Engineer: The target is a bacterial Smr domain-containing protein: MMQIDLHGYHPAEIVFNGTLAKILQQAWEMGEDKLTLIHGHGRNRGISPGFVNTNTGYFGLCIRQALRHDQSLRQWIKYTTLDCWNMGSTSIKLKANPAPTRKKFDCL

The starting binder is a nanobody, numbered sequentially along its chain: EVQLVESGGGLVQAGGSLRLFCAASGFTSDDYFSAWLRQAPGKRREWVALIVPDGTTFYADSVKDRFTISRDNAKNTVSLQMNSLKPEDTAIYFCARLDPTYGYLWGQGTQVTVSS

Here is the predicted structure of the unmutated complex.
């Protein structure tokens, strides 16, 4: 199981700057079957009712909402496998890649 | 229908100030993540500022203490106050929003040119 530690990055770097898509793409190209993103619990000062999977800080929430809503990310993931139980991380299974083409994770 | 529209870009001399606006149309929402990003010619798009649903703000190191992101929920706008502008701030500026209902929304961009 592949784990990516996102501590030390700003949420905008990961969620708005195209990096989350690159992380998923590279993990899929490497043939990984599951990915865990470690984003920490962070500060959380109440969240309005429109959000889901809110047992986390704003970094985790931002990641979870991107995975929920961004159809371009769906090409690499099995979204129904999203695991939000841990407040400091988010896990998800990737779609099968029968012919992995990448040996090195280097988008971070 | 639902879209973000940037405005307020233009030409300004180094050391000057400019305020960008990002208006959402077709709906109103009080709970979203909103970001400003910029792309200079020949460079990758980079984030500039982020405001999260509770109003907490974050800035790229290159603009910290010079730029301020703010939100006016009554007008459904997010703005970026840019002070002490430098030629290296020249770029197309994009606003983006991650909304709990609509997901990612992006504006078309507004040009900011800082001359010496």
């Amino acid at each position: 199981m592949m784990q990516i530690d996102l501590h030390g990055y700003h949420p905008a770097e990961i969620v708005f700057n195209g990096t989350l898509a690159k992380i998923l793409q590279q993990a899929w190209e490497m043939g990984e079957d599951k990915l865990t993103l470690i984003h920490g619990h962070g500060r959380n000062r109440g969240i309005s009712p429109g959000f889901v999977n809110t047992n986390t800080g704003y970094f985790g929430l931002c990641i979870r909402q991107a995975l929920r809503h961004d159809q371009s990310l769906r090409q690499w993931i099995k979204y129904t496998t999203l695991d939000c139980w841990n407040m400091g991380s988010t896990s998800i299974k990737l779609k099968a890649n029968p012919a992995p083409t990448r040996k090195k994770f280097d988008c971070l | 229908e639902v879209q973000l529209v940037e405005s307020g870009g233009g030409l300004v001399q180094a050391g000057g100030s400019l305020r960008l606006f990002c208006a959402a149309s077709g709906f109103t929402s009080d709970d979203y993540f909103s970001a400003w990003l910029r792309q200079a010619p020949g460079k990758r798009r980079e984030w500039v500022a982020l405001i999260v649903p509770d109003g907490t703000t974050f800035y790229a190191d290159s603009v910290k203490d010079r730029f301020t992101i703010s939100r006016d929920n009554a007008k459904n706008t997010v703005s970026l106050q840019m002070n002490s502008l430098k030629p290296e701030d020249t770029a197309i500026y994009f606003c983006a929003r991650l909304d709990p209902t609509y997901g990612y929304l992006w504006g078309q961009g507004t040009q900011v040119t800082v001359s010496s």

Where do they meet?

Analyst: The site includes the target's helical residues A12, V15, F16, N17, Y58, C62, Q65, A66 and H69, and its loop residues H10, G50, F51 and D70. All structures and binding outcomes here are predictions, with no experiment behind them.

Engineer: With the starting design as the reference, what does L50F in CDR2 do?

Analyst: It is predicted to strengthen binding. Leucine touches the target's A12 and F16, while phenylalanine also reaches H10, P11 and C62, so the ring probably fills this largely nonpolar patch better. The binder's W106 gains contact with target F16 as its F33 loses it. This design becomes the reference.

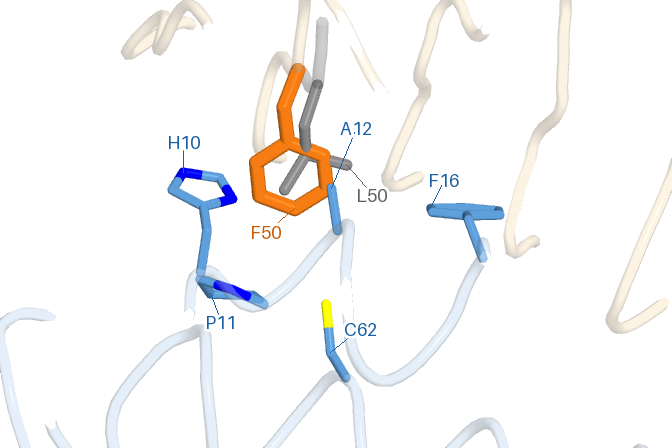
L50F beside target H10, P11, A12, F16 and C62, with the old side chain gray, the new one orange and target residues blue. Here and below, any dashes link polar atoms that lie close in one sampled model; the text follows the consensus of the predictions, so the two can differ.

Engineer: And P100D in CDR3?

Analyst: Computed binding goes down. Aspartate keeps proline's backbone hydrogen bond to target H69 but loses the one to R68, along with the packing against G50 and F51. A short, charged side chain may suit that surface poorly.

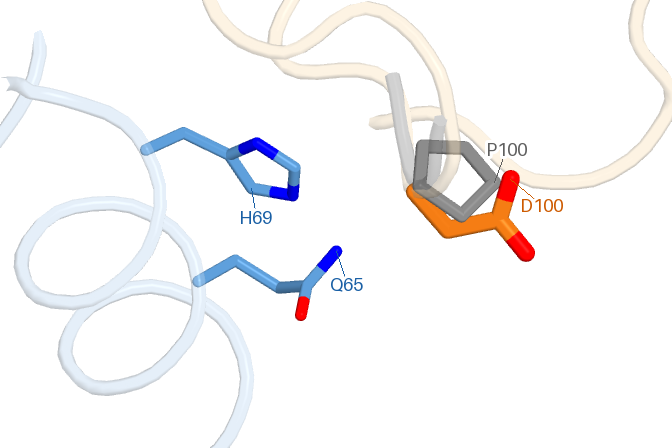
P100D near target Q65 and H69, with the old binder laid onto the new pose.

Engineer: What about D31N in CDR1, F50L, and Y104T in CDR3 together?

Analyst: That design ranks far worse. N31 gains a hydrogen bond to the backbone of target P49, but L50 holds only H10, and T104 merely grazes F16 and D70, where tyrosine also covered V15 and A66. Losing aromatic bulk is a plausible cause, though no substitution is isolated.

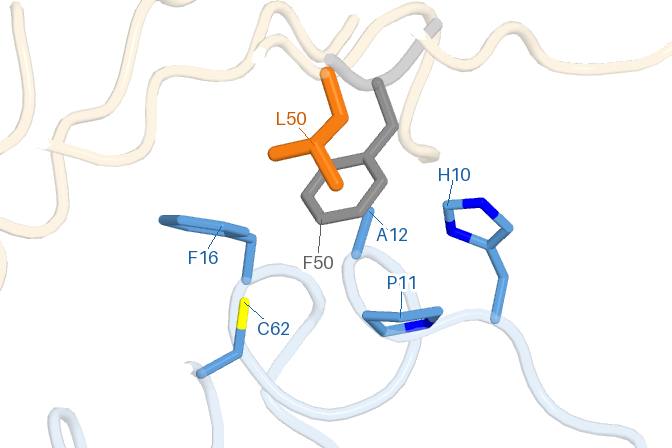
F50L with target H10, P11, A12, F16 and C62.

Engineer: How does P100S fare?

Analyst: The predicted effect is about neutral. Like proline, serine lies against target G50 and F51 and makes backbone hydrogen bonds to R68 and H69. The reference keeps proline.

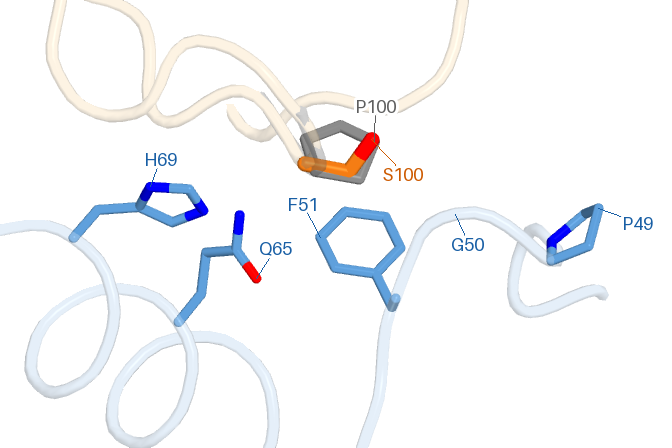
P100S with target P49, G50, F51, Q65 and H69.

Engineer: What happens with D31S and Y32F in CDR1, plus Y104F?

Analyst: Computed binding goes up. S31 only brushes the target's S48 loop, and position 32 stays marginal to F51. F104 gives up tyrosine's hydrogen bond to the V15 backbone but still covers V15, F16, A66 and D70. The binder's F33 regains target F16, and its framework residues L37 and R45 engage N17. The credit can't be divided, and all three substitutions enter the reference.

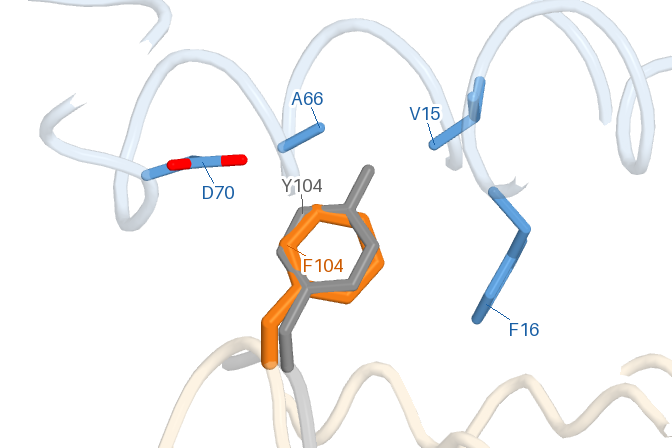
Y104F with target V15, F16, A66 and D70.

Engineer: And F50P with T101Y and Y102R in CDR3?

Analyst: The predicted effect is strongly negative, and no reliable complex emerges. The binder's T101 and Y102 only skimmed target H69, whereas its F50 covered H10, P11, A12 and F16. Proline removes that ring and may distort the strand, though the other substitutions could contribute.

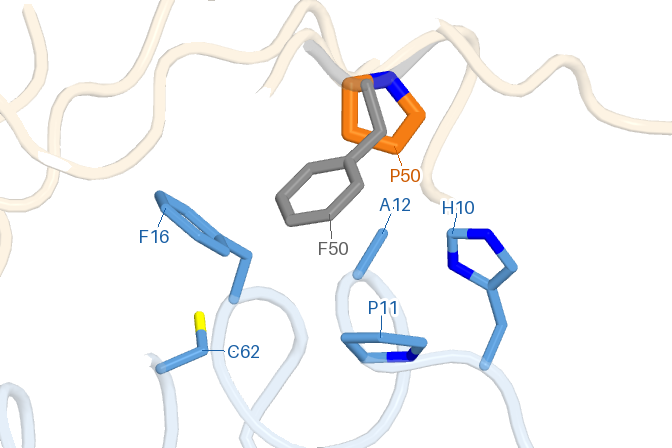
F50P on the earlier design's pose, with target H10, P11, A12, F16 and C62.

Engineer: What does P100S do in the current reference?

Analyst: Here it ranks worse. Serine still meets target G50, F51 and H69, but lacks the backbone hydrogen bond that proline now makes to Q65. Proline's rigidity may help position the loop, to a degree that depends on the surrounding sequence.

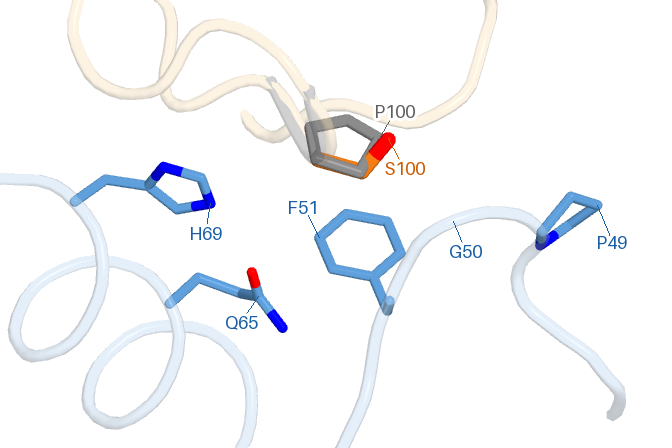
P100S among target P49, G50, F51, Q65 and H69.

Engineer: What about F104V?

Analyst: It is predicted to weaken binding greatly. Valine retains target F16 but loses V15, A66 and D70, and the binder's F33, L37 and P53 also shed contacts. Being nonpolar seems insufficient here without the reach of a ring.

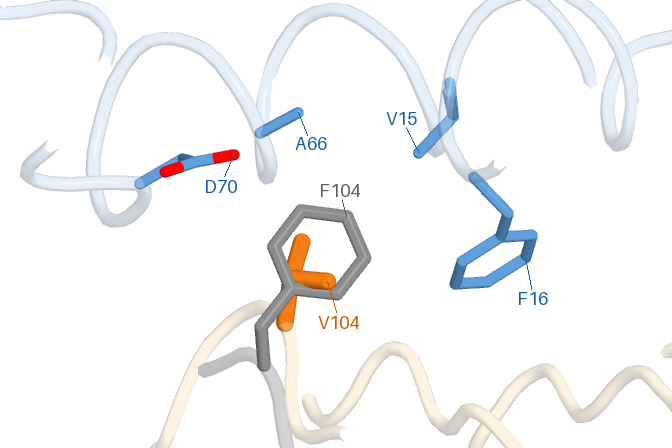
F104V with target V15, F16, A66 and D70.

Engineer: And A35M in CDR1?

Analyst: Computed binding drops sharply. Methionine adds target A12 to alanine's contact with F16, but the binder's F33 loses F16, its L37 loses N17, and its R45 loses a backbone hydrogen bond to N17. The extra bulk probably displaces these neighbours.

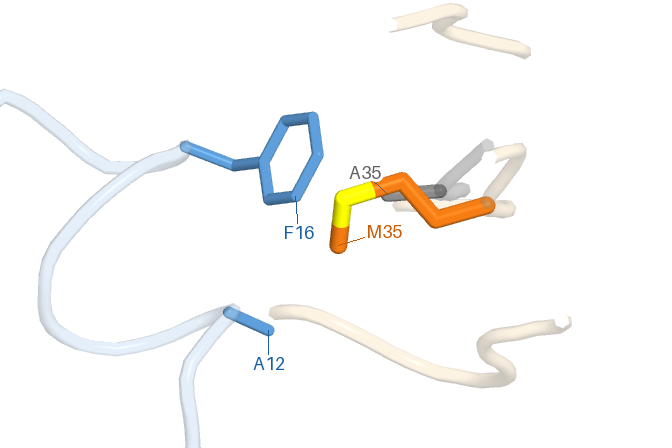
A35M with target A12 and F16.

Engineer: How does V52M in CDR2 compare?

Analyst: It ranks far worse. Both side chains rest against target Y58. The binder's L37 and R45 let go of target N17, while its W47 gains a backbone hydrogen bond there. The longer side chain may shift the binder, but the local contacts don't explain so large a loss.

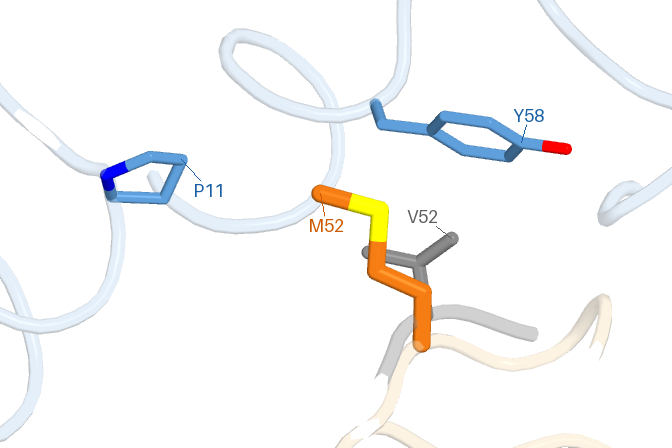
V52M with target P11 and Y58.

Engineer: What does L98I in CDR3 do?

Analyst: It is computed to be unfavorable. Isoleucine keeps target F16, C62 and Q65 but misses A66, and the binder's F33 and L37 lose F16 and N17 respectively. The two side chains are the same size, so branching next to the backbone is the likely problem.

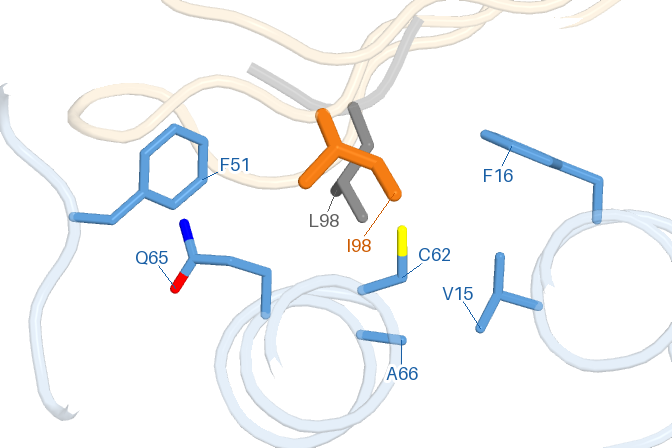
L98I with target V15, F16, F51, C62, Q65 and A66.

Engineer: And F33L in CDR1 with L98K and F104H?

Analyst: The design ranks far worse, with no dependable binding geometry. All three original side chains touch target F16. Shrinking one, charging another and making the third more polar probably dismantles that hydrophobic cluster, though their shares are unknown.

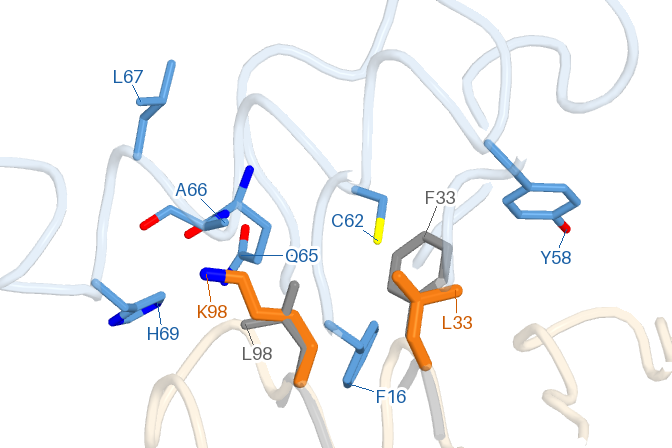
L98K and F33L on the earlier design's pose, with target F16, Y58, C62, Q65, A66, L67 and H69.

Engineer: What about F33K, F58L in CDR2, and Y102N?

Analyst: The predicted effect is strongly negative, and the binder can't be placed with confidence. In the reference, its F33 spans target F16, F51, Y58, L61 and C62, its F58 touches H10, and its Y102 is peripheral. Putting lysine into the nonpolar surroundings of F33 is a likely cost, but it isn't tested alone.

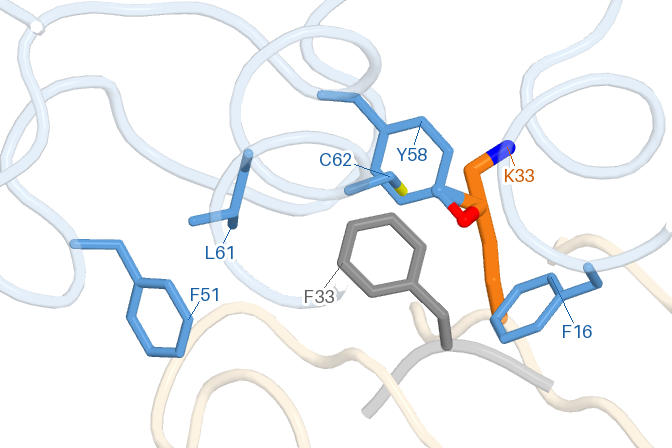
F33K with target F16, F51, Y58, L61 and C62.

Engineer: How do F50L, P100E and G103A in CDR3 fare together?

Analyst: Computed binding falls steeply. L50 only grazes target P11 and F16, and E100 keeps G50, F51 and H69 but loses the backbone bond to Q65. A103 gains contact with H69 and D70, and the binder's S31 adds hydrogen bonds to the target's backbone, yet these evidently don't compensate.

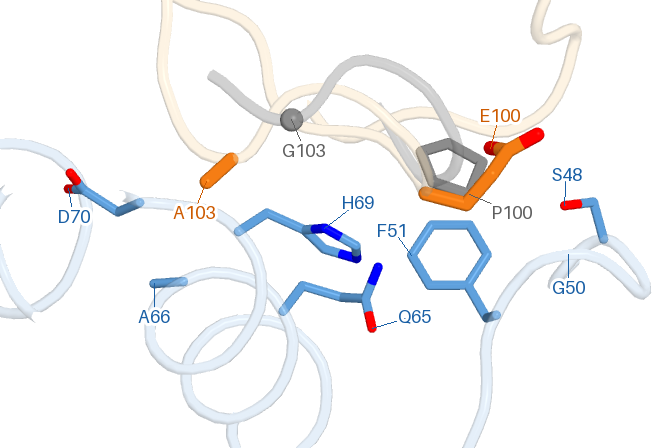
P100E and G103A with target S48, G50, F51, Q65, A66, H69 and D70.

Engineer: And S31G, F58Y and G103S?

Analyst: They are computed to be highly unfavorable together. G31 forms a backbone hydrogen bond with target S48, the binder's new Y58 still touches H10, and S103 reaches H69 and D70. Meanwhile the binder's F33 loses target F16 and its L37 loses N17. A side chain at 103 might push CDR3 out of place, but neither design that adds one isolates it.

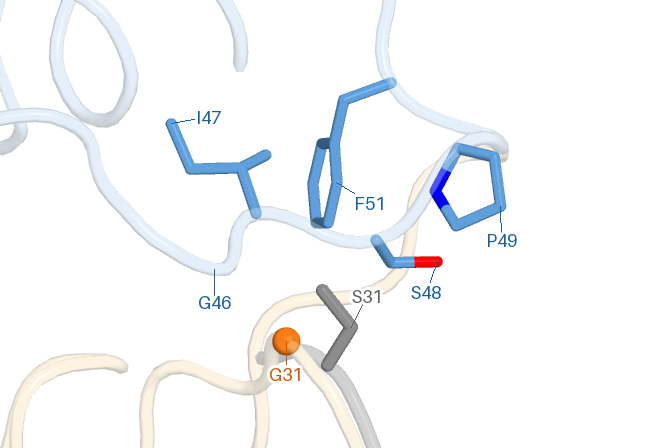
S31G with target G46, I47, S48, P49 and F51.

Engineer: What does A35L do?

Analyst: It is predicted to weaken binding. Leucine touches target F16 as alanine does, but the binder's F33 loses F16, its L37 loses N17, and its R45 loses a hydrogen bond to N17. As with methionine, crowding is the probable reason.

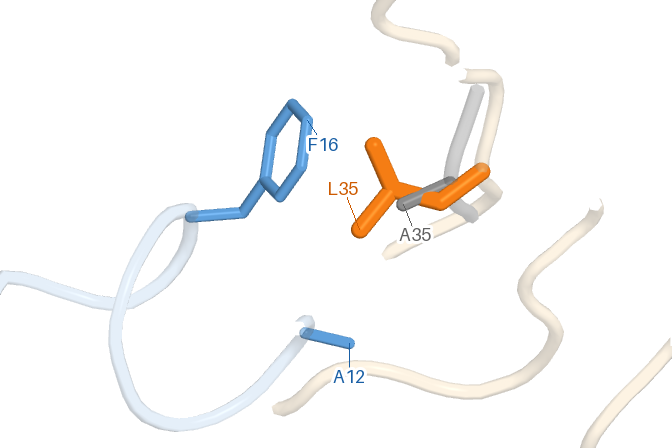
A35L with target A12 and F16.

Engineer: And P53S in CDR2?

Analyst: It ranks far worse, and the prediction gives no trustworthy pose. Proline sits against the ring of target F51. Serine offers less nonpolar surface and a freer backbone, so both packing and loop shape may suffer.

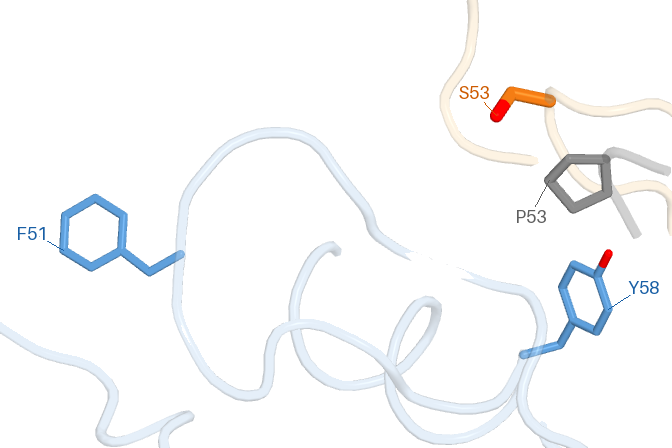
P53S with target F51 and Y58.

Engineer: What about L98F?

Analyst: Computed binding goes down a long way. Phenylalanine meets target F16, C62, Q65 and A66 just as leucine does, but the binder's F33 loses F16 and its L37 loses N17. Together with isoleucine, this suggests a space that fits leucine's particular shape.

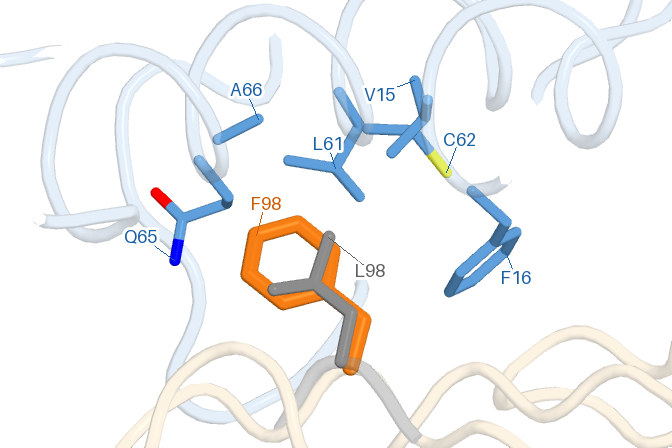
L98F with target V15, F16, L61, C62, Q65 and A66.

Engineer: Which design is best overall?

Analyst: The one carrying L50F, D31S, Y32F and Y104F, which ranks far better than the start and has a confidently predicted interface: EVQLVESGGGLVQAGGSLRLFCAASGFTSDSFFSAWLRQAPGKRREWVAFIVPDGTTFYADSVKDRFTISRDNAKNTVSLQMNSLKPEDTAIYFCARLDPTYGFLWGQGTQVTVSS

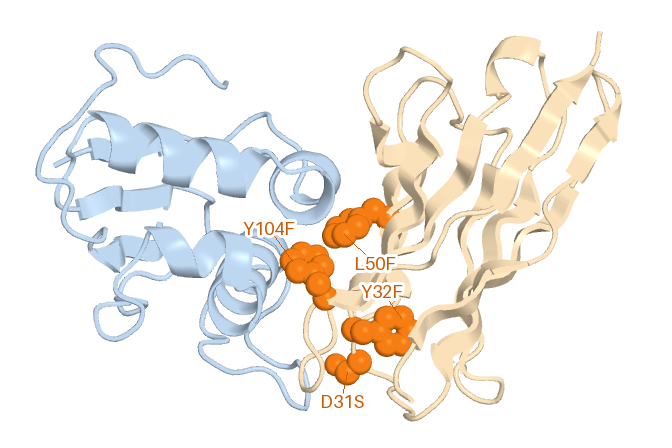
The final complex, with the target pale blue, the binder pale orange and side chains that differ from the start as orange spheres.

Engineer: So what does this target want from a binder?

Analyst: The predictions favor a closely fitted hydrophobic cluster around the target's F16. On the binder, that means aromatic rings at 33, 50 and 104, leucine at 98 and a small alanine at 35. They also favor valine at 52 against target Y58, and prolines at 53 and 100 against target F51, although serine at 100 is tolerated in one background. In the best design, the binder's framework adds contacts from L37 and R45 to target N17, and a salt bridge from R44 to E13.

The predictions disfavor extra bulk at 35, 52 or 98, a small side chain at 104 and aspartate at 100. Combinations that put lysine at 33 or 98, or remove the ring at 50, also rank poorly. New contacts at the rim seem to count for little when the packing around the target's F16 and N17 is disturbed.